# Nanobody substitutions at the interface with SdhE

The target is FAD assembly factor SdhE from Alphaproteobacteria: MTGLEGTSAGLDVRRKRNLYRAWHRGMREMDLLMGPFAEARLGDMSEEELDQFEALLDIPDQDLFSYITGTKEMPEDVRLPIYDTLLAFHGDLLKRG

The starting binder is a nanobody, numbered sequentially along its chain: QVQLQESGGGLVAAGGSLRLSCAASGNLSSFAVMGWYRQAPGKERELVASILLGIIPNYADSVKGRFTISRDNAKNTVYLAMASLKPEDTAVYYCAAISYDSLNFRGIDASSYNYWGQGTQVTVSS

Here is the predicted structure of the unmutated complex.
């Protein structure tokens, strides 16, 4: 087991489903992109943030990968505030070194 | 056994550019994090840039806007593109990596890196 152990205790059905979706993207890189973020933040997301997170989860992995790496321009109507929060979460983890 | 090998260092005038390369003997997909550290004489080794999962970059404040980290899977290489170089950028630059087995989402610092290159000298003349 290479990822974080999921903790779904105390989460409602919607958040439990989103935690499962975040960890089961089908690529190790994408699981580790989405899973730890979901574990840290799902419990505190408002309904609006959950809507945004679900939209983020609906983005096909190849497209999301291309947007983050800059290989493909992310459409303005696809870019939601939760996307910037995702990037900041991982950026903060890296800044300690 | 995986080894990291840097190249592209050298002498450059202030304001100039260099691109450092880090080749791995194994597949780059084996690493969750790739990073560049540097060490100037008499100073502690410091983070310059890192890239998580090959997709999320991070930069030291002193190099933001001037340096770019990237990964090219086709060439099995991680790059550090350095522009607007200053004399204070003079250092030995080290490529480093964290395997997936060693990744810790509670925090990443220099002790987290379990693979290191030999270093390449960058000298920026005024």
């Amino acid at each position: 087991m290479t990822g974080l152990e999921g903790t779904s205790a105390g989460l409602d059905v919607r958040r439990k489903r989103n935690l499962y979706r975040a960890w089961h993207r089908g690529m190790r890189e994408m699981d580790l992109l989405m899973g730890p973020f979901a574990e840290a933040r799902l419990g505190d997301m408002s309904e609006e943030e959950l809507d945004q997170f679900e939209a983020l989860l609906d983005i096909p992995d190849q497209d999301l990968f291309s947007y983050i790496t800059g290989t493909k321009e992310m459409p303005e109507d696809v870019r939601l505030p939760i996307y910037d929060t995702l990037l900041a979460f991982h950026g903060d983890l890296l800044k300690r070194g | 056994q995986v080894q990291l090998q840097e190249s592209g260092g050298g002498l450059v005038a202030a304001g100039g550019s260099l691109r450092l390369s880090c080749a791995a003997s194994g597949n780059l997909s084996s690493f969750a994090v790739m990073g560049w550290y540097r060490q100037a004489p008499g100073k502690e080794r410091e983070l310059v840039a890192s890239i998580l999962l090959g997709i999320i970059p991070n930069y030291a404040d002193s190099v933001k806007g001037r340096f770019t980290i990237s990964r090219d899977n086709a060439k099995n290489t991680v790059y550090l593109a350095m522009a607007s170089l200053k004399p204070e950028d003079t250092a030995v630059y080290y490529c480093a990596a964290i395997s997936y087995d060693s990744l810790n989402f509670r925090g990443i610092d220099a002790s987290s890196y379990n693979y290191w290159g030999q270093g390449t000298q960058v000298t920026v003349s005024s």

Every structure and every change in binding below is predicted, not measured.

## The target's Leu32 patch and C-terminal end

Does L53I render the binder less effective at binding the target? Yes, it is predicted to be less effective. In the starting design, our first reference, CDR2 residue Leu53 rests against the target's helical Glu29, Leu32 and Leu33. The mutant cannot be placed reliably on the target. Isoleucine is just as hydrophobic but branches closer to the backbone, so shape probably matters here.

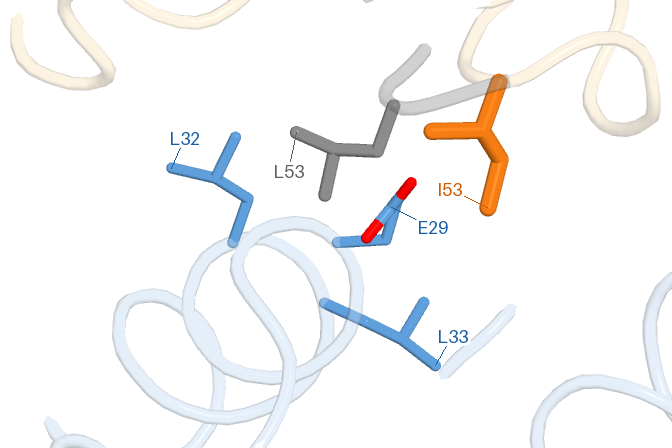
L53I beside the target's Glu29, Leu32 and Leu33, with the old side chain gray, the new one orange and target residues blue. Dashes in these pictures mark polar contacts in a single prediction; the discussion ignores those that don't recur across predictions.

Would I108V be a step backward for this binder? Yes, predicted binding worsens. Ile108 in CDR3 forms a backbone-to-backbone hydrogen bond with the target's last residue, Gly97. With valine, the binding arrangement becomes uncertain. Valine offers the same backbone groups, so that bond does not explain the result, though the smaller side chain may support the loop less well.

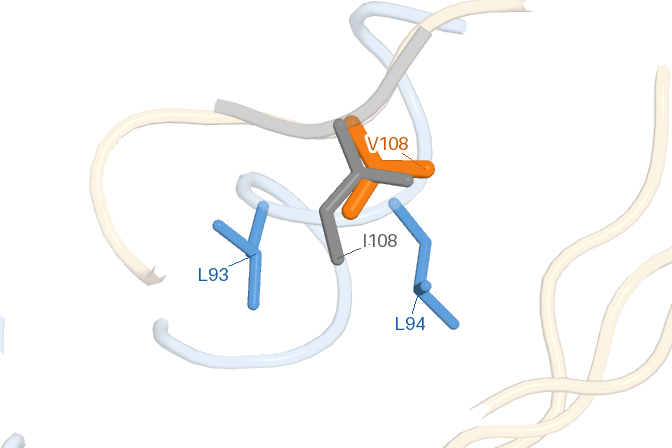
I108V near the target's Leu93 and Leu94.

Is binding to the target lower or higher after Y100R/G107V/I108T? It is predicted to be much lower. In the reference CDR3, Tyr100 lies against the target's Arg28 and Leu32, Gly107 grazes Leu93 and Arg96, and Ile108 bonds to Gly97. The mutant has no dependable docking position. A positive charge near Arg28, added bulk at 107 and a polar group at 108 could each contribute, but their effects cannot be separated.

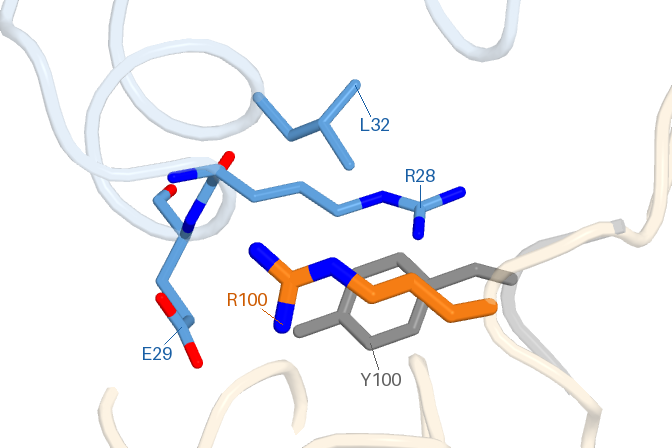
Y100R laid onto the reference's pose, with the target's Arg28, Glu29 and Leu32.

Predict the outcome of N58Y on complex formation with the target. Complex formation is predicted to be favoured. Asn58 in CDR2 contacts the target's Leu94 and Lys95 and hydrogen-bonds to the Leu94 backbone. Tyrosine gives up the bond but still meets both residues, and the binder's framework Lys64 no longer sits close to the like-charged Lys95. A broad ring against the leucine and the lysine's hydrocarbon stem, perhaps with less repulsion, seems to outweigh the lost bond. This mutant becomes the reference.

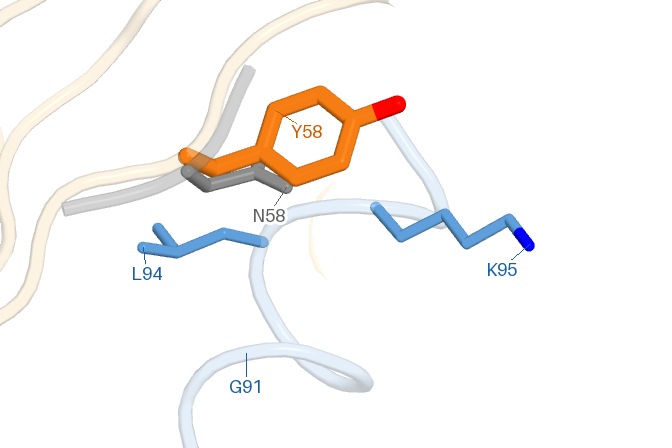
N58Y beside the target's Gly91, Leu94 and Lys95.

## Position 105 and the CDR2 loop

How would Y58N/F105Y/I108V change the interaction with the target? It would weaken it greatly, according to the prediction. In the reference, Tyr58 covers the target's Leu94 and Lys95, while Phe105 in CDR3 nestles among Leu32, Pro36, His90 and Leu93. Ile108 touches Leu93 and bonds to Gly97. No convincing complex emerges for the mutant. It undoes the previous gain and repeats an unfavourable valine, so the new hydroxyl at 105 cannot be singled out.

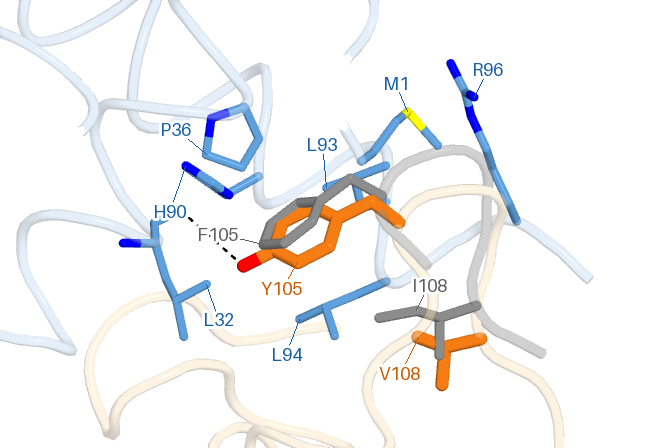
F105Y and I108V with the target's Met1, Leu32, Pro36, His90, Leu93, Leu94 and Arg96.

Does F105L make the binder less effective against the target? Yes, less effective in the model. Leucine keeps phenylalanine's contacts with the target's Leu32, Pro36 and Leu93 but no longer reaches His90. The binder's Arg106 also loses its backbone hydrogen bond to the target's Arg96. A smaller, non-aromatic side chain may fill this largely hydrophobic site less completely.

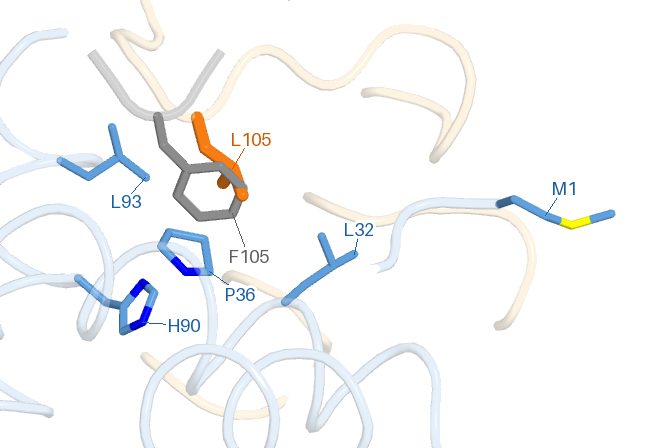
F105L among the target's Met1, Leu32, Pro36, His90 and Leu93.

Would F105W set this binder back? Yes, binding is predicted to worsen. Tryptophan touches the same target residues as phenylalanine: Leu32, Pro36, His90 and Leu93. The contacts therefore do not explain the loss. In this reference, the larger ring gains no new partner and may fit less comfortably.

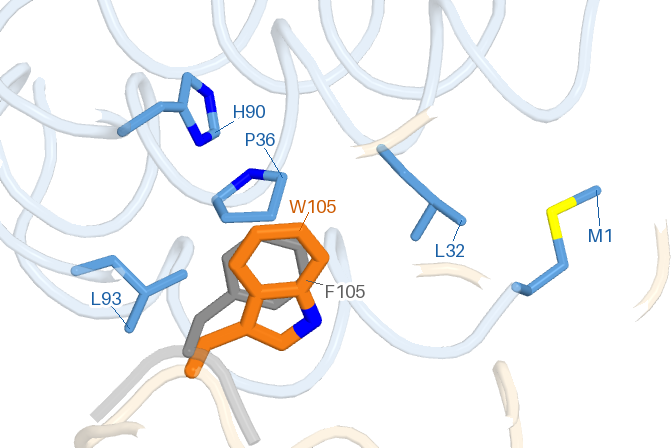
F105W among the target's Met1, Leu32, Pro36, His90 and Leu93.

Is binding lower or higher after L53V/I56K/N104D? Far lower, by prediction. In the reference CDR2, Leu53 meets the target's Glu29, Leu32 and Leu33, and Ile56 leans on His90. Asn104 in CDR3 only brushes Leu93. The mutant's position on the target is unresolved. Valine shares the early branching of the isoleucine tried at 53, and the other substitutions put charges near fairly nonpolar surface. Any of these could be responsible.

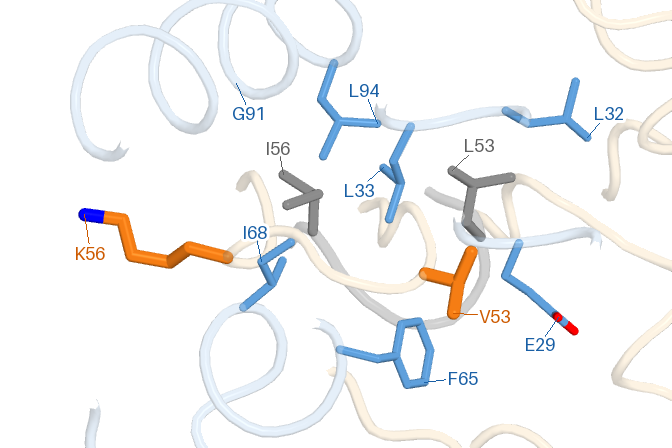
L53V and I56K with the target's Glu29, Leu32, Leu33, Phe65, Ile68, Gly91 and Leu94.

## CDR3 from position 100 to 108

What does I108L do to complex formation? It is predicted to leave it essentially unaffected. Leucine preserves isoleucine's packing against the target's Leu93, although the backbone bond to Gly97 disappears, as does the one between the binder's Arg106 and the target's Arg96. Set beside the valine result, this suggests that hydrophobic bulk at 108 matters more than these bonds. The reference keeps Ile108.

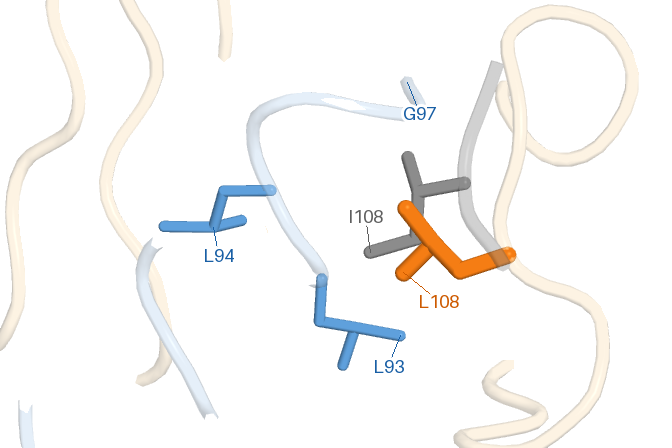
I108L near the target's Leu93, Leu94 and Gly97.

How would Y100I/L103Y/I108L change the interaction with the target? It is expected to strengthen it. Ile100 keeps tyrosine's contact with the target's Arg28 but not with Leu32. Tyr103 skims Leu93, where Leu103 had no stable partner. Leu108 gives up the Gly97 bond and reaches Leu94 as well as Leu93.

Elsewhere, the binder's Ile56 gains the target's Leu87, and Asp101 forms a salt bridge with Arg28. Phe105 leaves Leu32 and His90 for Trp23, and Arg106 loses its bond to Arg96. CDR3 appears to settle differently. Since I108L alone was neutral, the gain probably involves position 100, position 103 or the combination. All three substitutions enter the reference.

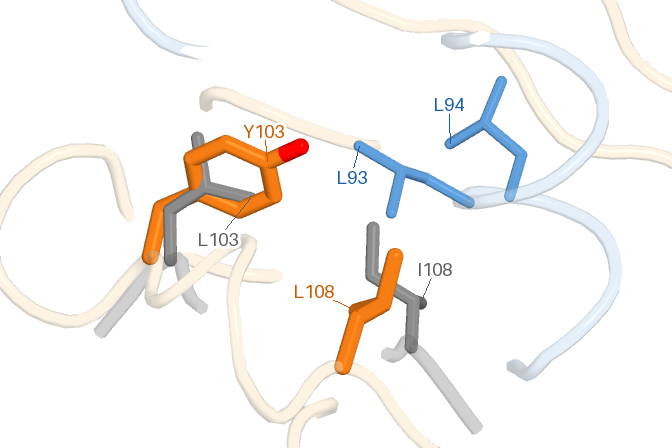
I108L and L103Y with the target's Leu93 and Leu94.

Does F105W render this new reference less effective at binding? No, it is predicted to be more effective. Phe105 here touches the target's Trp23 and Pro36. Tryptophan lets go of Trp23 and spreads across Pro36, Glu39, Ala40, Phe89 and Leu93. Its backbone hydrogen-bonds to Arg96, and the binder's Arg106 regains its own bond to that residue. The same substitution was unfavourable earlier, so the altered CDR3 probably presents the large ring to a surface that can accommodate it. Trp105 is carried forward.

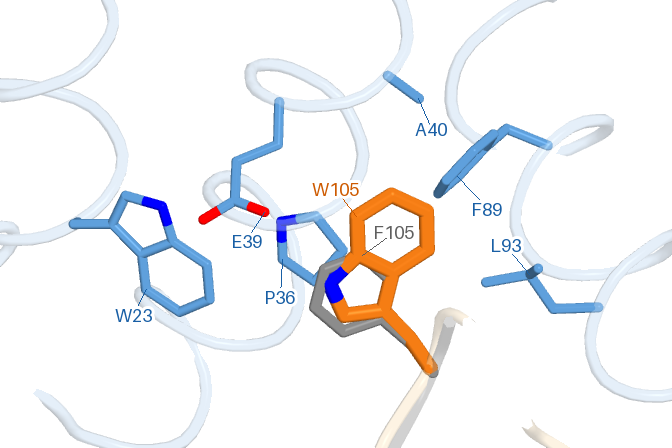
F105W with the target's Trp23, Pro36, Glu39, Ala40, Phe89 and Leu93.

Would L108T be a step backward? Yes, predicted binding worsens sharply. Leu108 now sits against the target's Leu93 and Leu94 and makes a backbone hydrogen bond to Arg96. With threonine, the model finds no trustworthy arrangement. A short, polar side chain is probably a poor partner for these leucines, consistent with valine faring worse than either isoleucine or leucine.

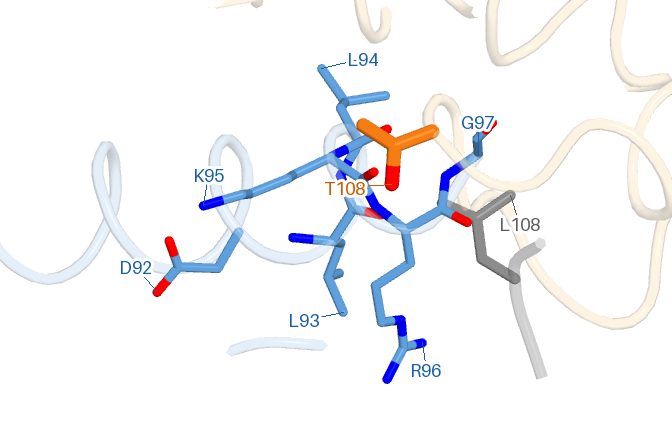
L108T laid onto the reference's pose, with the target's Asp92, Leu93, Leu94, Lys95, Arg96 and Gly97.

Is binding to the target lower or higher after Y103V? It is computed to be much lower. In the current reference, Tyr103 lies on the target's Leu32, whereas valine holds no lasting contact. The binder's Trp105 picks up Leu32 but loses Glu39, Ile56 loses Leu87, and the salt bridge from Asp101 to the target's Arg28 breaks. These scattered changes suggest that the tyrosine ring both covers Leu32 and helps position the loop.

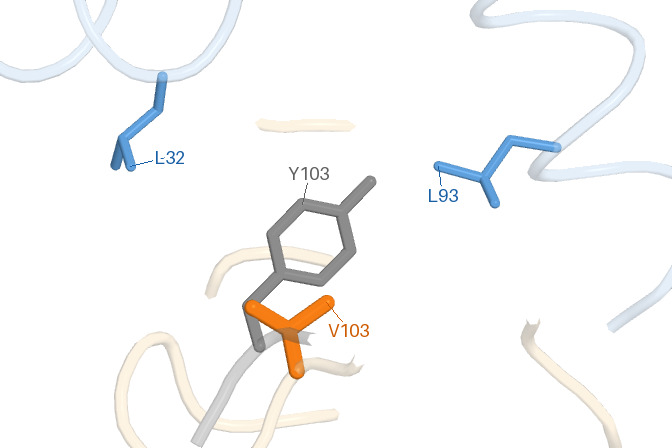
Y103V near the target's Leu32 and Leu93.

Predict the effect of D101G on complex formation. Complex formation is predicted to be about the same. Asp101 in CDR3 pairs with the target's Arg28, and glycine removes this salt bridge without supplying another steady contact. Ion pairs on a surface often contribute little because water competes for both charges, which may apply here. It also makes the broken bridge an unlikely main cause of the Y103V loss. Asp101 stays in the reference.

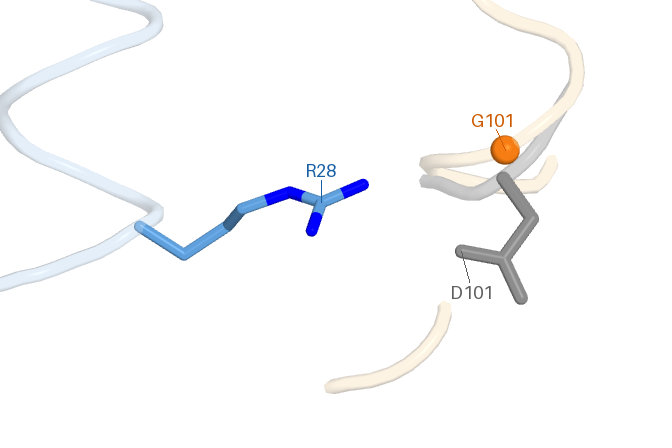
D101G beside the target's Arg28.

## Beside the target's His90 and Arg96

How would L52N change the interaction with the target? In the model, it would weaken it considerably. Leu52 in CDR2 fits against the target's His90 and Leu94, while asparagine retains only Leu94. The binder's nearby Ile55 also comes away from the target's Phe65 and Ile68. Asparagine is close to leucine in size but polar, so hydrophobic packing at 52 probably helps seat this stretch of CDR2.

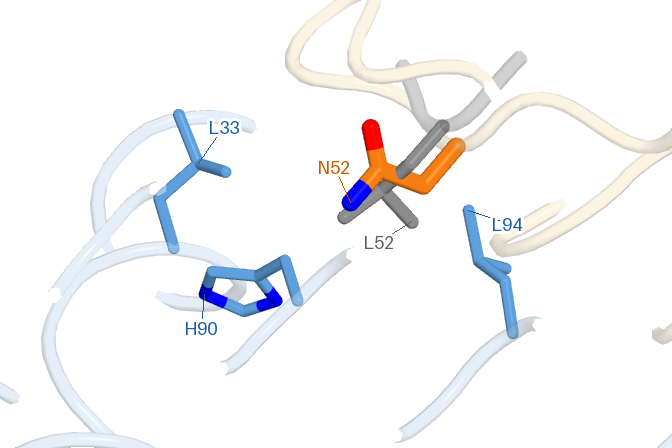
L52N with the target's Leu33, His90 and Leu94.

Does G107S make the binder less effective? No, it is predicted to be about equally effective. Glycine and serine at this CDR3 position both make only glancing contact with the target's Arg96. The binder's Arg106 loses its backbone bond to Arg96 with little apparent cost. There seems to be room for a small side chain but nothing to gain from serine, and the reference keeps Gly107.

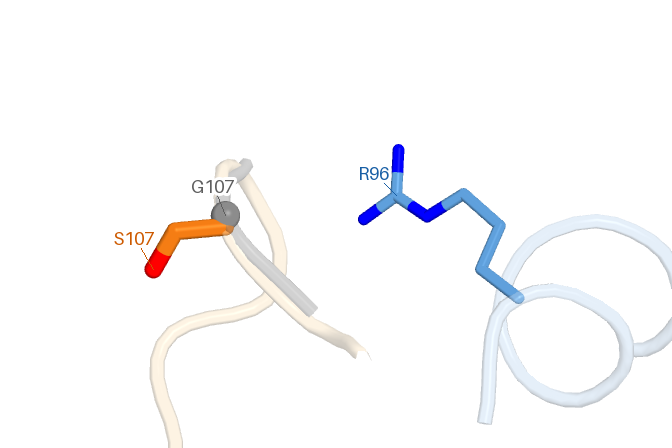
G107S beside the target's Arg96.

## The whole interface

The best design carries N58Y/Y100I/L103Y/F105W/I108L. It is predicted to bind far better than the starting nanobody, with a confidently modelled interface.

Its sequence is: QVQLQESGGGLVAAGGSLRLSCAASGNLSSFAVMGWYRQAPGKERELVASILLGIIPYYADSVKGRFTISRDNAKNTVYLAMASLKPEDTAVYYCAAISIDSYNWRGLDASSYNYWGQGTQVTVSS

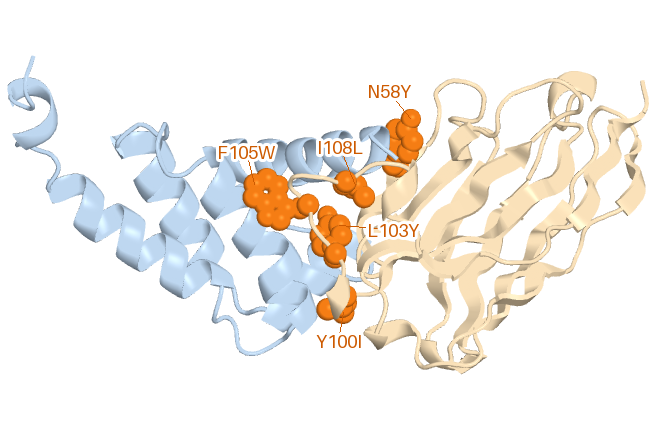
The final complex, with the target pale blue, the binder pale orange and side chains that differ from the start shown as orange spheres.

The predictions favour a binder that covers the target's helices with well-fitted hydrophobic and aromatic side chains. In CDR2, they favour Leu52 against the target's His90 and Leu94, Leu53 against Glu29, Leu32 and Leu33, and Tyr58 over Leu94 and Lys95. The binder's Ile55 extends this surface to Phe65, Ile68 and Thr69, and Ile56 to Leu87 and His90, though neither was varied alone.

In CDR3, they favour a tyrosine ring at 103 on the target's Leu32 and a full-sized aliphatic residue at 108 against Leu93 and Leu94. Tryptophan at 105 spans Pro36, Glu39, Ala40, Phe89 and Leu93, but is preferred only alongside Y100I/L103Y/I108L. Ile100 meets Arg28 and Leu32, although its individual contribution is unknown.

The Asp101 salt bridge and the Arg106 backbone bond appear dispensable, and position 107 tolerates serine. The predictions advise against a polar residue at 52, early branching at 53, and small side chains such as valine at 103 or valine and threonine at 108. They also caution against judging a substitution at 105 apart from the loop around it.